# Side-chain replacements in an antibody Fv modelled against a bacterial cupin domain-containing protein

Target sequence: MPETAKTLLVDYYLTNRDTASARVFRVYKPTPPHYHATCDEYLYVFSGRGTFWMNSPESQFEFGPGRLLFFERGTVHAIPEILESPLIFLSIDTPRRHPKDIIFVNPGDGTPESFIQAHN

Starting Fv: VH: QVQLQESGPGLVKPSETLSLTCTVSGGSMDYYKWSWIRQPPGKGLEWIGYILPFGYAVYNPSLKSRVTISVDTAKNQFSLNLNSVTAADTAVYYCARQPLGYDDDGYTPNNFTVWGQGTPVTVSS VL: DIVMTQSPLSLPVTPGEPASMSCRSSQSLVGTDGDNLLDWYLQKPGQSPQLLIYLASNRFSGVSDRFSGSGSGTNFTLKISRVEAEDVGVYYCMQNYKAPITFGPGTKVDIK

Co-folded model of the target and the binder:
């Protein structure tokens, strides 16, 4: 994975089938509140540390390697702080994640193109 | 077939709280956005806000300080509370369903694909 | 906020003839995938609004092919090829590009 990126994330698809995708990705910058419309997501923290919340910013917590997170489609979530780099996740998406399936709660926070650079 | 029905008092006194409920029948509330829209007499439509499946709400900034939208999935309902009402809040209030995002049927985020019948609310002494 | 405007505000029509109305937005409604995030709704007298057109040009399920939408960016048109009595009502355009979701003031279509 590159040391720097113009996007918030850089993804590499390990598998990509209609029923599920497996991705390894690095987070380069904090992610603003957003959700995905078509897939549920399991996130395993491979390296790094940060803060995360889903559904409510008041329920924010710190994570580190070995943590597993799950959220269904339509769940608003964010990574407000990166505490230790590189921040790398393994993701399982069911059904598959389309790279453009990024919906920001606040439209000024970005676009799918500014959010992610995906590689198959 | 999914149907939406608004309920609540038709008359509210100034400075009090308007409280409405939308009951969803004929389908699940899962994986949709749920909205309130209002229409003052003889006027156009104004979006109030929506709530996402797990409780995250987005409000029109013009109303944000006074409005709360909440969901009760056990009752298949979502609600609107609008505080400190004035005569300007007199309107027909609609609940509506929105898709969560694009799907194979061609729906897009923020379409209002299913509407309630509307409930008139008058704010008067 | 994205301001939506419509013209004309009142459109008297004769059954069997075509009708056309326009909608403008204060900024581009083109999303990152090239879609125009603009809907058209009809509110018939005494009824709730109903979706007619989404993404500027796609008819919603069950909508007559007499209705067509066109336009891009900031300028959009709804056409009715042959007006019928049941087409009477107020036609609203709505941007769903960003919050707050905003509607135009409506074009009232009525039989003259």
């Amino acid at each position: 994975m590159p040391e720097t990126a113009k996007t918030l994330l850089v993804d590499y698809y390990l598998t990509n089938r209609d029923t599920a995708s497996a991705r390894v990705f690095r987070v380069y910058k904090p992610t603003p509140p957003h959700y995905h419309a078509t897939c549920d997501e399991y996130l395993y923290v491979f390296s790094g540390r940060g803060t995360f919340w889903m559904n409510s910013p008041e329920s924010q917590f710190e994570f580190g390697p070995g943590r597993l997170l799950f959220f269904e489609r339509g769940t608003v979530h964010a990574i407000p702080e990166i505490l230790e780099s590189p921040l790398i996740f393994l993701s399982i998406d069911t059904p598959r994640r389309h790279p453009k399936d990024i919906i920001f709660v606040n439209p000024g926070d970005g676009t799918p193109e500014s959010f992610i650079q995906a590689h198959n | 077939q999914v149907q939406l029905q608004e309920s609540g008092p038709g008359l509210v006194k100034p400075s009090e709280t308007l409280s409405l409920t939308c009951t969803v029948s004929g389908g699940s509330m899962d994986y949709y956005k749920w909205s309130w829209i209002r229409q003052p007499p003889g006027k156009g439509l104004e979006w109030i806000g929506y709530i996402l499946p797990f409780g995250y709400a987005v409000y029109n900034p013009s109303l944000k300080s006074r409005v709360t939208i909440s969901v009760d999935t056990a009752k298949n309902q979502f609600s609107l509370n609008l505080n400190s009402v004035t005569a300007a809040d007199t309107a027909v209030y609609y609940c509506a369903r929105q898709p969560l995002g694009y799907d194979d049927d061609g729906y897009t985020p923020n379409n209002f694909t299913v509407w309630g019948q509307g409930t008139p609310v008058t704010v008067s002494s | 906020d994205i301001v939506m405007t419509q013209s004309p505000l009142s459109l008297p029509v004769t059954p069997g003839e075509p009708a056309s109305m326009s909608c403008r937005s204060s900024q581009s409604l083109v999303g990152t995938d090239g879609d125009n995030l603009l809907d058209w709704y009809l509110q018939k007298p005494g009824q709730s609004p109903q979706l007619l057109i989404y993404l500027a040009s796609n008819r919603f399920s069950g909508v007559s092919d007499r209705f067509s939408g066109s336009g891009s960016g900031t300028n959009f048109t709804l056409k009715i090829s042959r007006v019928e009595a049941e087409d009477v009502g107020v036609y609203y355009c709505m941007q769903n590009y960003k919050a707050p979701i905003t509607f135009g003031p409506g074009t009232k279509v009525d039989i003259k």

The site on this cupin domain-containing protein consisted mainly of loops, around Y35, E72–V76 and K100–T111, together with the strand residue W53. All structures and effects on binding described here came from computational prediction, and none was measured in a laboratory.

Binder residues are prefixed VH or VL and numbered sequentially along each chain, without an antibody numbering scheme; unprefixed residues belong to the target. Each design was compared with its parent, the best design up to that point.

## VH F54S + VH G101D + VL D33K

In the starting Fv, VH F54 lay against E72 and T75, VH G101 grazed A37 and I103, and VL D33 grazed K100. Predicted affinity decreased sharply, and no reliable complex emerged. Lost ring packing or a new positive charge near K100 may have contributed.

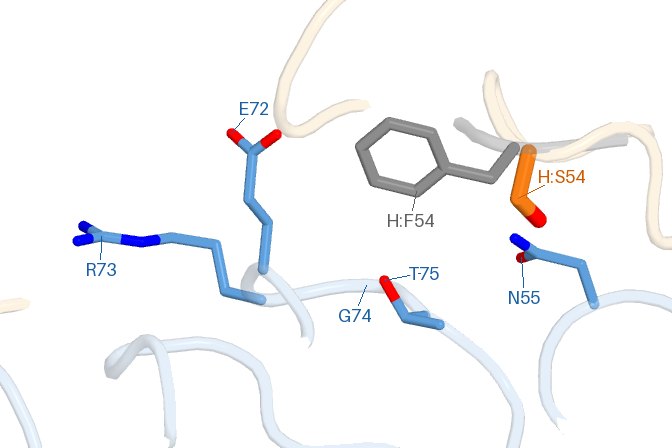
VH F54S near N55 and E72–T75, with the old side chain gray, the new one orange and the target blue. In every panel, a dashed line is a polar contact in that particular model; only those that persist from model to model count as bonds in the text.

## VH N110R + VL T32K

VH N110 had no stable contact, while VL T32 rested on T111 and P112. The pair decreased predicted affinity. VL K32 met D109 and formed a backbone-to-backbone hydrogen bond with G108, but VH R110 found no partner and VH L100 lost G74. These contacts did not clearly explain the decline.

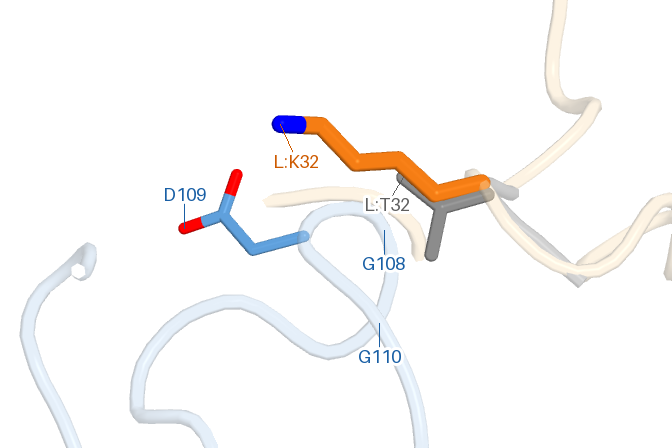
VL T32K beside G108, D109 and G110.

## VH Y31E + VH P109L + VL A99D

VH Y31 hydrogen-bonded to E72 and lay against R73, VH P109 met I103, and VL A99 brushed P107. A large decrease in predicted affinity followed, leaving the binding mode uncertain. Glutamate could have repelled E72, and removing proline could have loosened CDR-H3.

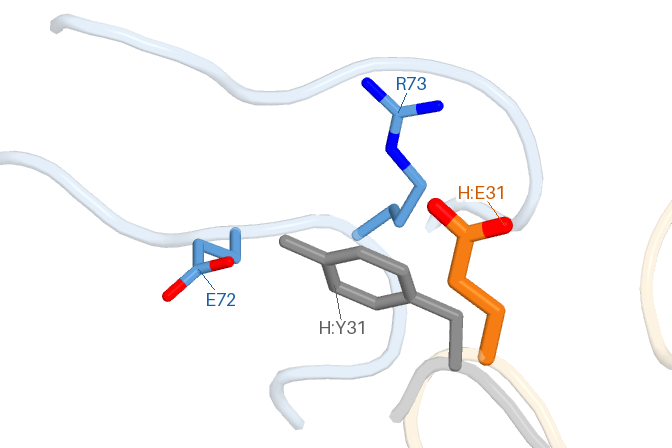
VH Y31E beside E72 and R73.

## VH Y56N + VH L100I

VH Y56 covered W53, V76 and V105. VH L100 contacted Y35, A37, R73 and G74, and its backbone hydrogen-bonded to Y35. Predicted affinity was essentially unchanged. The Fv shifted, bringing VH N56 to G74, VH I100 to I103 and VH Y102 to K100, which perhaps offset the losses.

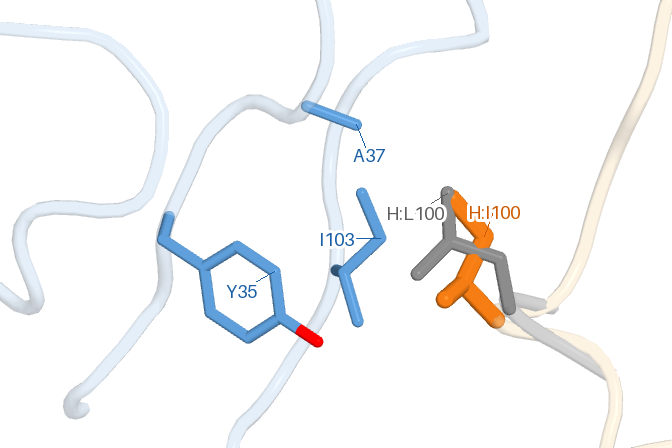
VH L100I among Y35, A37 and I103.

## VH L52Y + VH F54Y + VH L100F

VH L52 sat against Y35 and V76, VH F54 against E72 and T75, and VH L100 between Y35 and G74. With all three enlarged, predicted affinity decreased steeply and the Fv could not be placed reliably. The combined bulk may have crowded these loops.

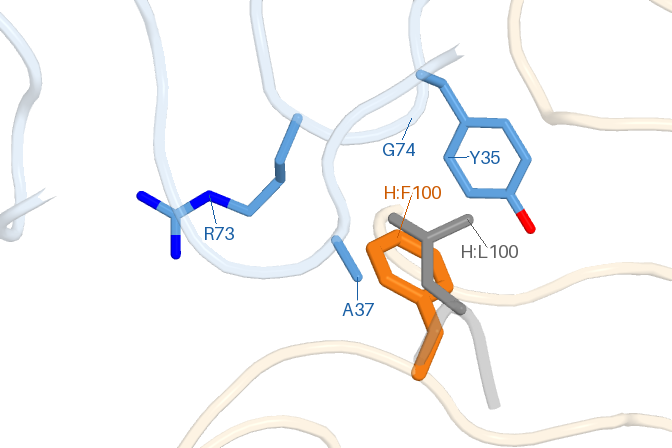
VH L100F near Y35, A37, R73 and G74.

## VH Y31L + VH Y56N + VH G101R

VH Y31 engaged E72 and R73, VH Y56 covered the W53 patch, and VH G101 lightly touched A37 and I103. Predicted affinity held about level. In a shifted pose, VH N56 hydrogen-bonded to the G74 backbone, VH L31 skimmed A37 and T38, and VH R101 had no stable partner. Repositioning apparently compensated for both missing tyrosines.

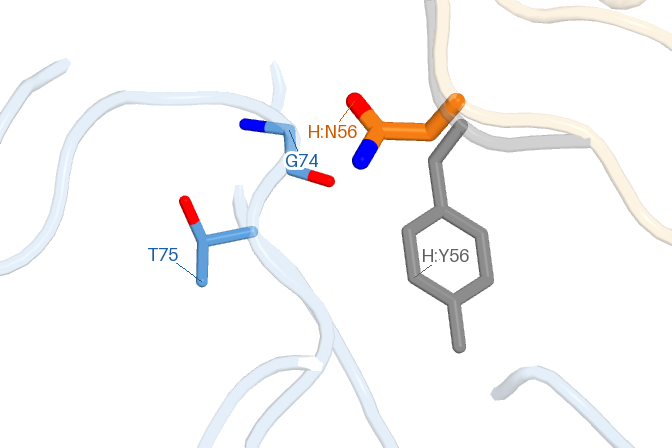
VH Y56N beside G74 and T75.

## VH P53Y + VH P109I

VH P53 rested on G74 and VH P109 on I103. Replacing both decreased predicted affinity and left no dependable pose. Proline restricts the backbone, so either may have been shaping its loop.

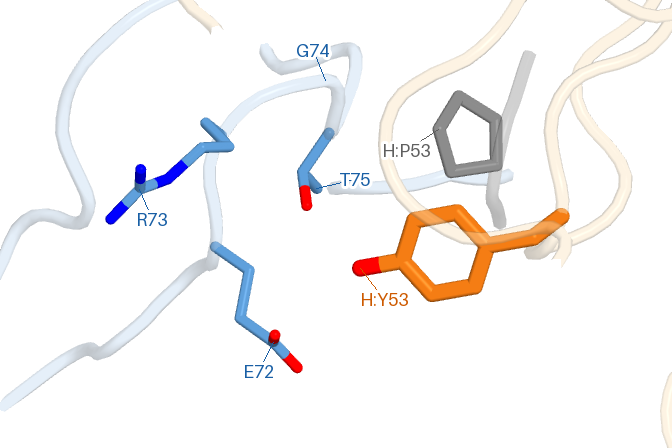
VH P53Y near E72–T75.

## VH Y31N + VH L52F + VH F54Y

VH Y31 and VH F54 both contacted E72, while VH L52 met Y35 and V76. There was little change in predicted affinity. VH F52 kept the same partners, and VH Y54 hydrogen-bonded to E72 and, through its backbone, to N55. This possibly balanced the bond lost with VH N31, which only skimmed A37 and R73. The starting Fv remained the parent.

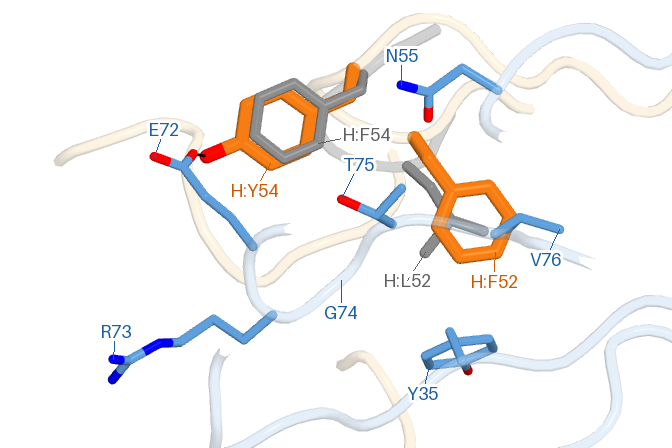
VH F54Y + VH L52F near Y35, N55 and E72–V76.

## VH Y50R + VH F54L + VH L100D

VH Y50 lacked a stable contact, VH F54 met E72 and T75, and VH L100 lay among Y35, A37, R73 and G74. Predicted affinity increased, and this design became the parent.

The pose shifted, with VH R50 hydrogen-bonding to the V105 backbone, VH L54 lying on E72 and G74, and VH D100 meeting Y35 and I103. VH Y102 gained T38 and K100. Arginine's long hydrogen-bond donor suited exposed backbone, although no replacement could be credited alone.

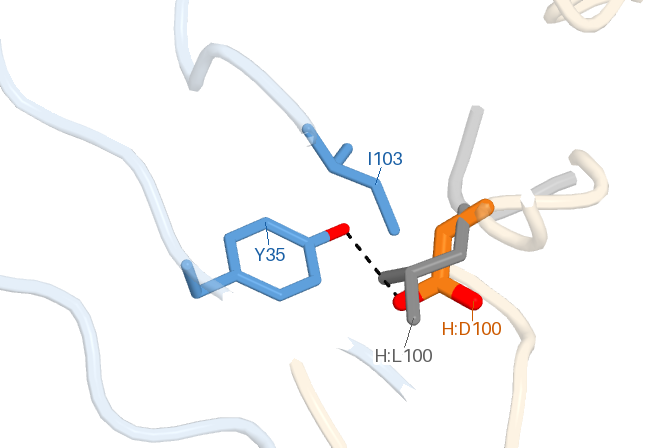
VH L100D beside Y35 and I103.

## VH Y56V + VL K98N

In the new parent, VH Y56 contacted N55, V76 and V105, and VL K98 met N106. Predicted affinity decreased markedly, with no trustworthy pose. Shorter side chains may have fallen short of these partners, though the earlier parent had tolerated combinations containing VH Y56N.

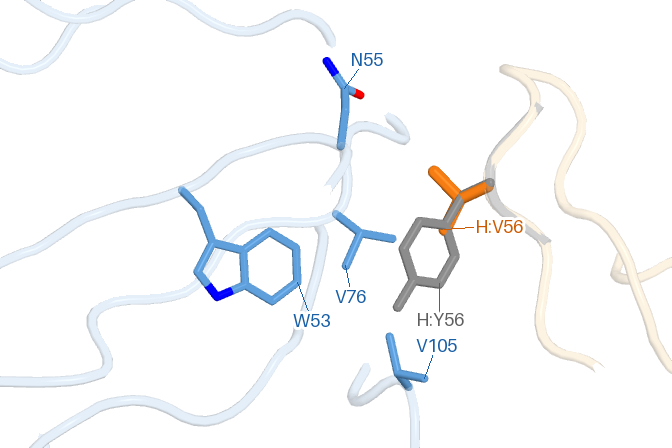
VH Y56V near W53, N55, V76 and V105.

## VH D100G + VH Y102L

VH D100 touched Y35 and I103, while VH Y102 spanned T38, K100 and D101. The decrease in predicted affinity was large, and no convincing complex formed. Glycine may have made CDR-H3 too flexible, and leucine lacked tyrosine's broad face.

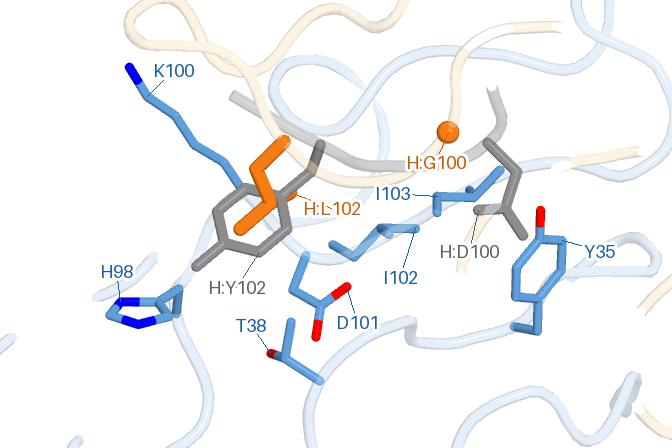
VH Y102L + VH D100G near Y35, T38 and K100–I103.

## VH G101Y + VH G106S + VH Y107D

Of these CDR-H3 residues, only VH G106 reached the target, grazing K100. Predicted affinity decreased greatly and the pose became uncertain. Direct contacts offered little explanation, which suggested a change in loop shape.

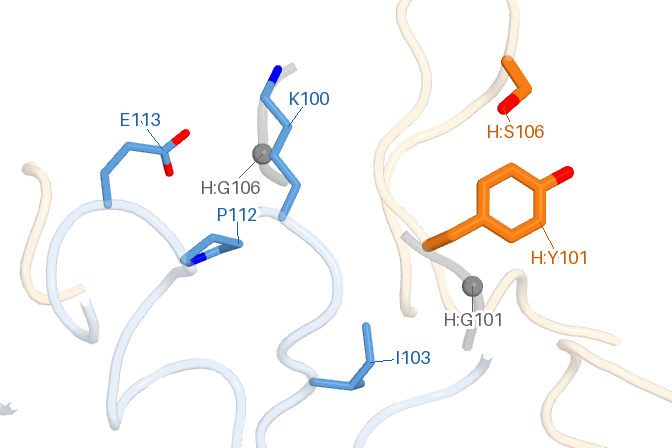
VH G101Y + VH G106S with K100, I103, P112 and E113.

## VH K33H + VL T32K

VH K33 only brushed Y35, F104 and V105. VL T32 lay on G110 and hydrogen-bonded to S114 and the T111 backbone. The replacements increased predicted affinity and were both carried forward.

VH H33 hydrogen-bonded to Y35, while VH L52 gained V105 and VH P53 gained Y35 and G74. VH D100 lost Y35. VL K32 gave up the threonine's bonds but contacted D109, G110 and S114. The compact histidine may have seated CDR-H2 better, and lysine plausibly complemented acidic D109, although it had also appeared in an earlier, less favorable pair.

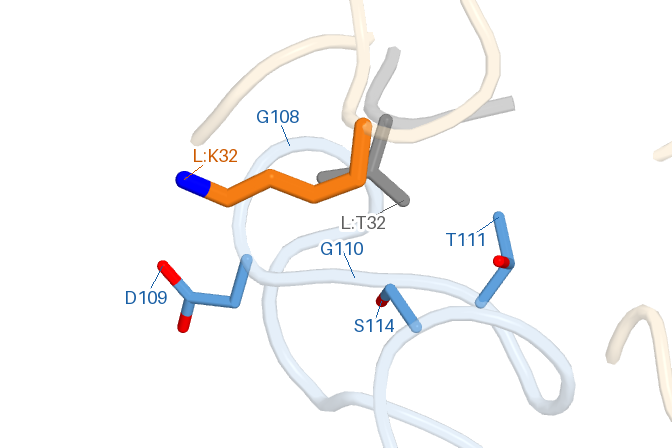
VL T32K near G108–T111 and S114.

## VH T108N + VH N110R + VL N96D

VH T108 had no stable partner, and VH N110 and VL N96 each grazed P107. An increase in predicted affinity made this design the next parent.

VH R110 hydrogen-bonded to the backbones of F104 and V105 and, like VL D96, lay against P107. VH N108 made no lasting contact. The same arginine had found no partner in the starting Fv, so its usefulness probably depended on the shifted pose or the accompanying replacements.

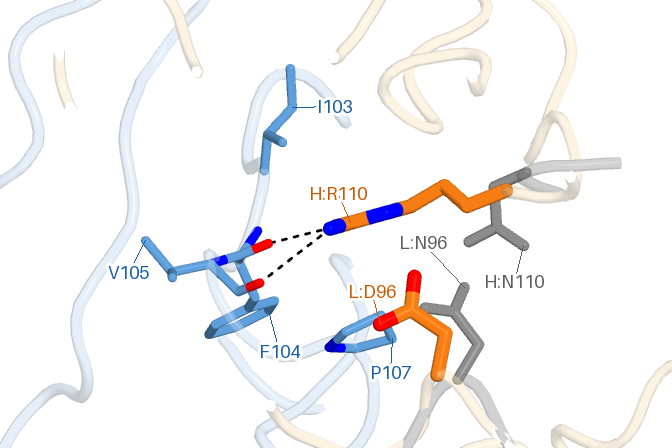
VH N110R + VL N96D near I103–V105 and P107.

## VH P53Y + VH Y102K

VH P53 fitted against Y35 and G74, and VH Y102 against K100, D101 and I103. Predicted affinity decreased substantially. VH Y53 merely skimmed A37, VH L52 lost V105, and VH L54 lost E72 and T75. VH K102 met A37, D101 and I103 but left K100. Disturbed CDR-H2 packing and repulsion between the lysines were both plausible causes.

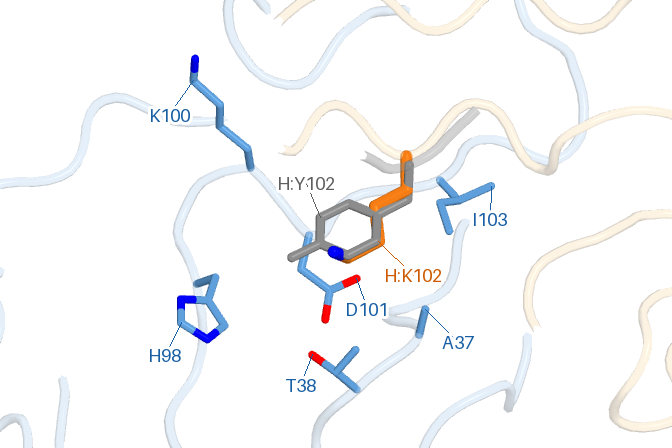
VH Y102K near A37, T38, K100, D101 and I103.

## VH L52V + VH Y102D + VH R110Y

VH L52 contacted Y35 and V105, VH Y102 covered K100, D101 and I103, and VH R110 bonded to the F104–V105 backbone. This combination greatly decreased predicted affinity and gave no credible pose. Valine shortened a hydrophobic contact, aspartate risked repelling D101, and tyrosine was unlikely to reproduce arginine's bonds.

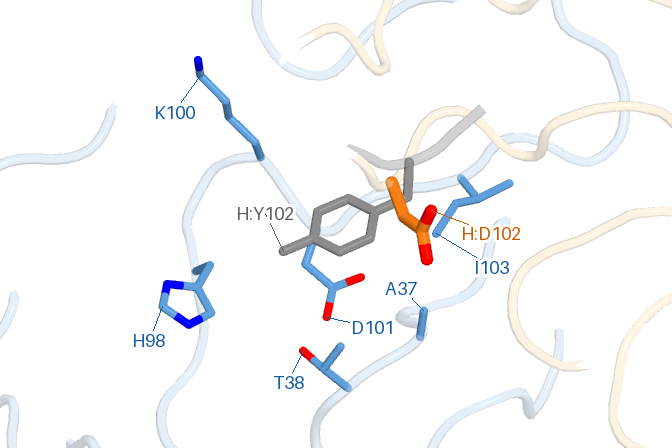
VH Y102D near A37, T38, K100, D101 and I103.

## VH P53I + VH D104N + VL D96G

VH P53 met Y35 and G74, VH D104 grazed K100, and VL D96 rested on P107. Predicted affinity showed a large decrease. VH I53 made no stable contact, VH N104 only brushed H98 and K100, and VL G96 scarcely reached P107. VH L52 and VH L54 again lost V105 and T75, respectively, consistent with the proline organizing CDR-H2.

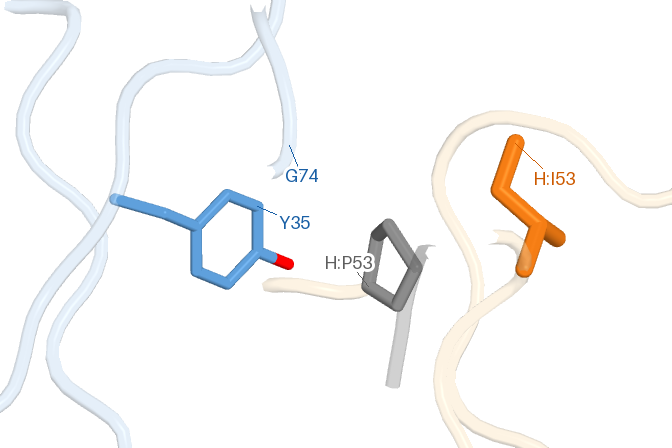
VH P53I beside Y35 and G74.

## The resulting design and the preferences of the site

The best design carried VH K33H + Y50R + F54L + L100D + T108N + N110R and VL T32K + N96D. Its predicted affinity was far above that of the starting Fv, and its interface was modelled with confidence.

Final Fv: VH: QVQLQESGPGLVKPSETLSLTCTVSGGSMDYYHWSWIRQPPGKGLEWIGRILPLGYAVYNPSLKSRVTISVDTAKNQFSLNLNSVTAADTAVYYCARQPDGYDDDGYNPRNFTVWGQGTPVTVSS VL: DIVMTQSPLSLPVTPGEPASMSCRSSQSLVGKDGDNLLDWYLQKPGQSPQLLIYLASNRFSGVSDRFSGSGSGTNFTLKISRVEAEDVGVYYCMQDYKAPITFGPGTKVDIK

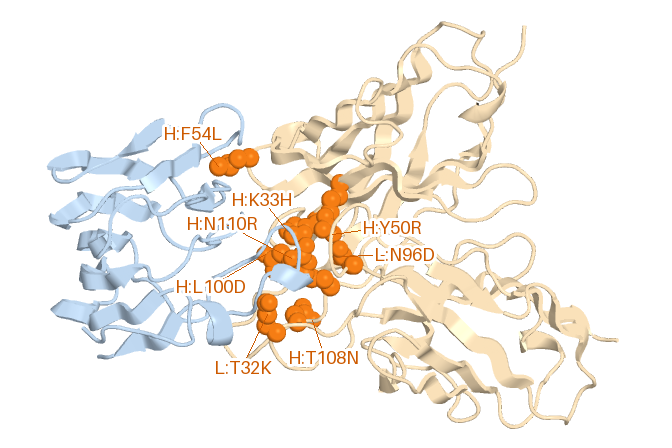
The final complex, with the target pale blue, the binder pale orange and the replaced side chains as orange spheres.

The predictions favored long hydrogen-bond donors, VH R50 and VH R110, at the F104–V105 backbone, and a compact polar partner, VH H33, for Y35. They favored VH L52, VH P53 and VH L54 packing across Y35, V105 and the E72–T75 loop, with aromatic VH Y56 over W53 and V76. VH D100 met I103, beside the broad ring of VH Y102 on K100 and D101. VL K32 lay near acidic D109, while VL D96 through VL A99 held N106–G108 through packing and backbone bonds.

The predictions disfavored every combination that replaced VH P53, VH Y102 or VH P109, as well as simultaneous enlargement at VH 52, 54 and 100. Because replacements were always made together, these preferences remained inferences that could depend on the surrounding pose.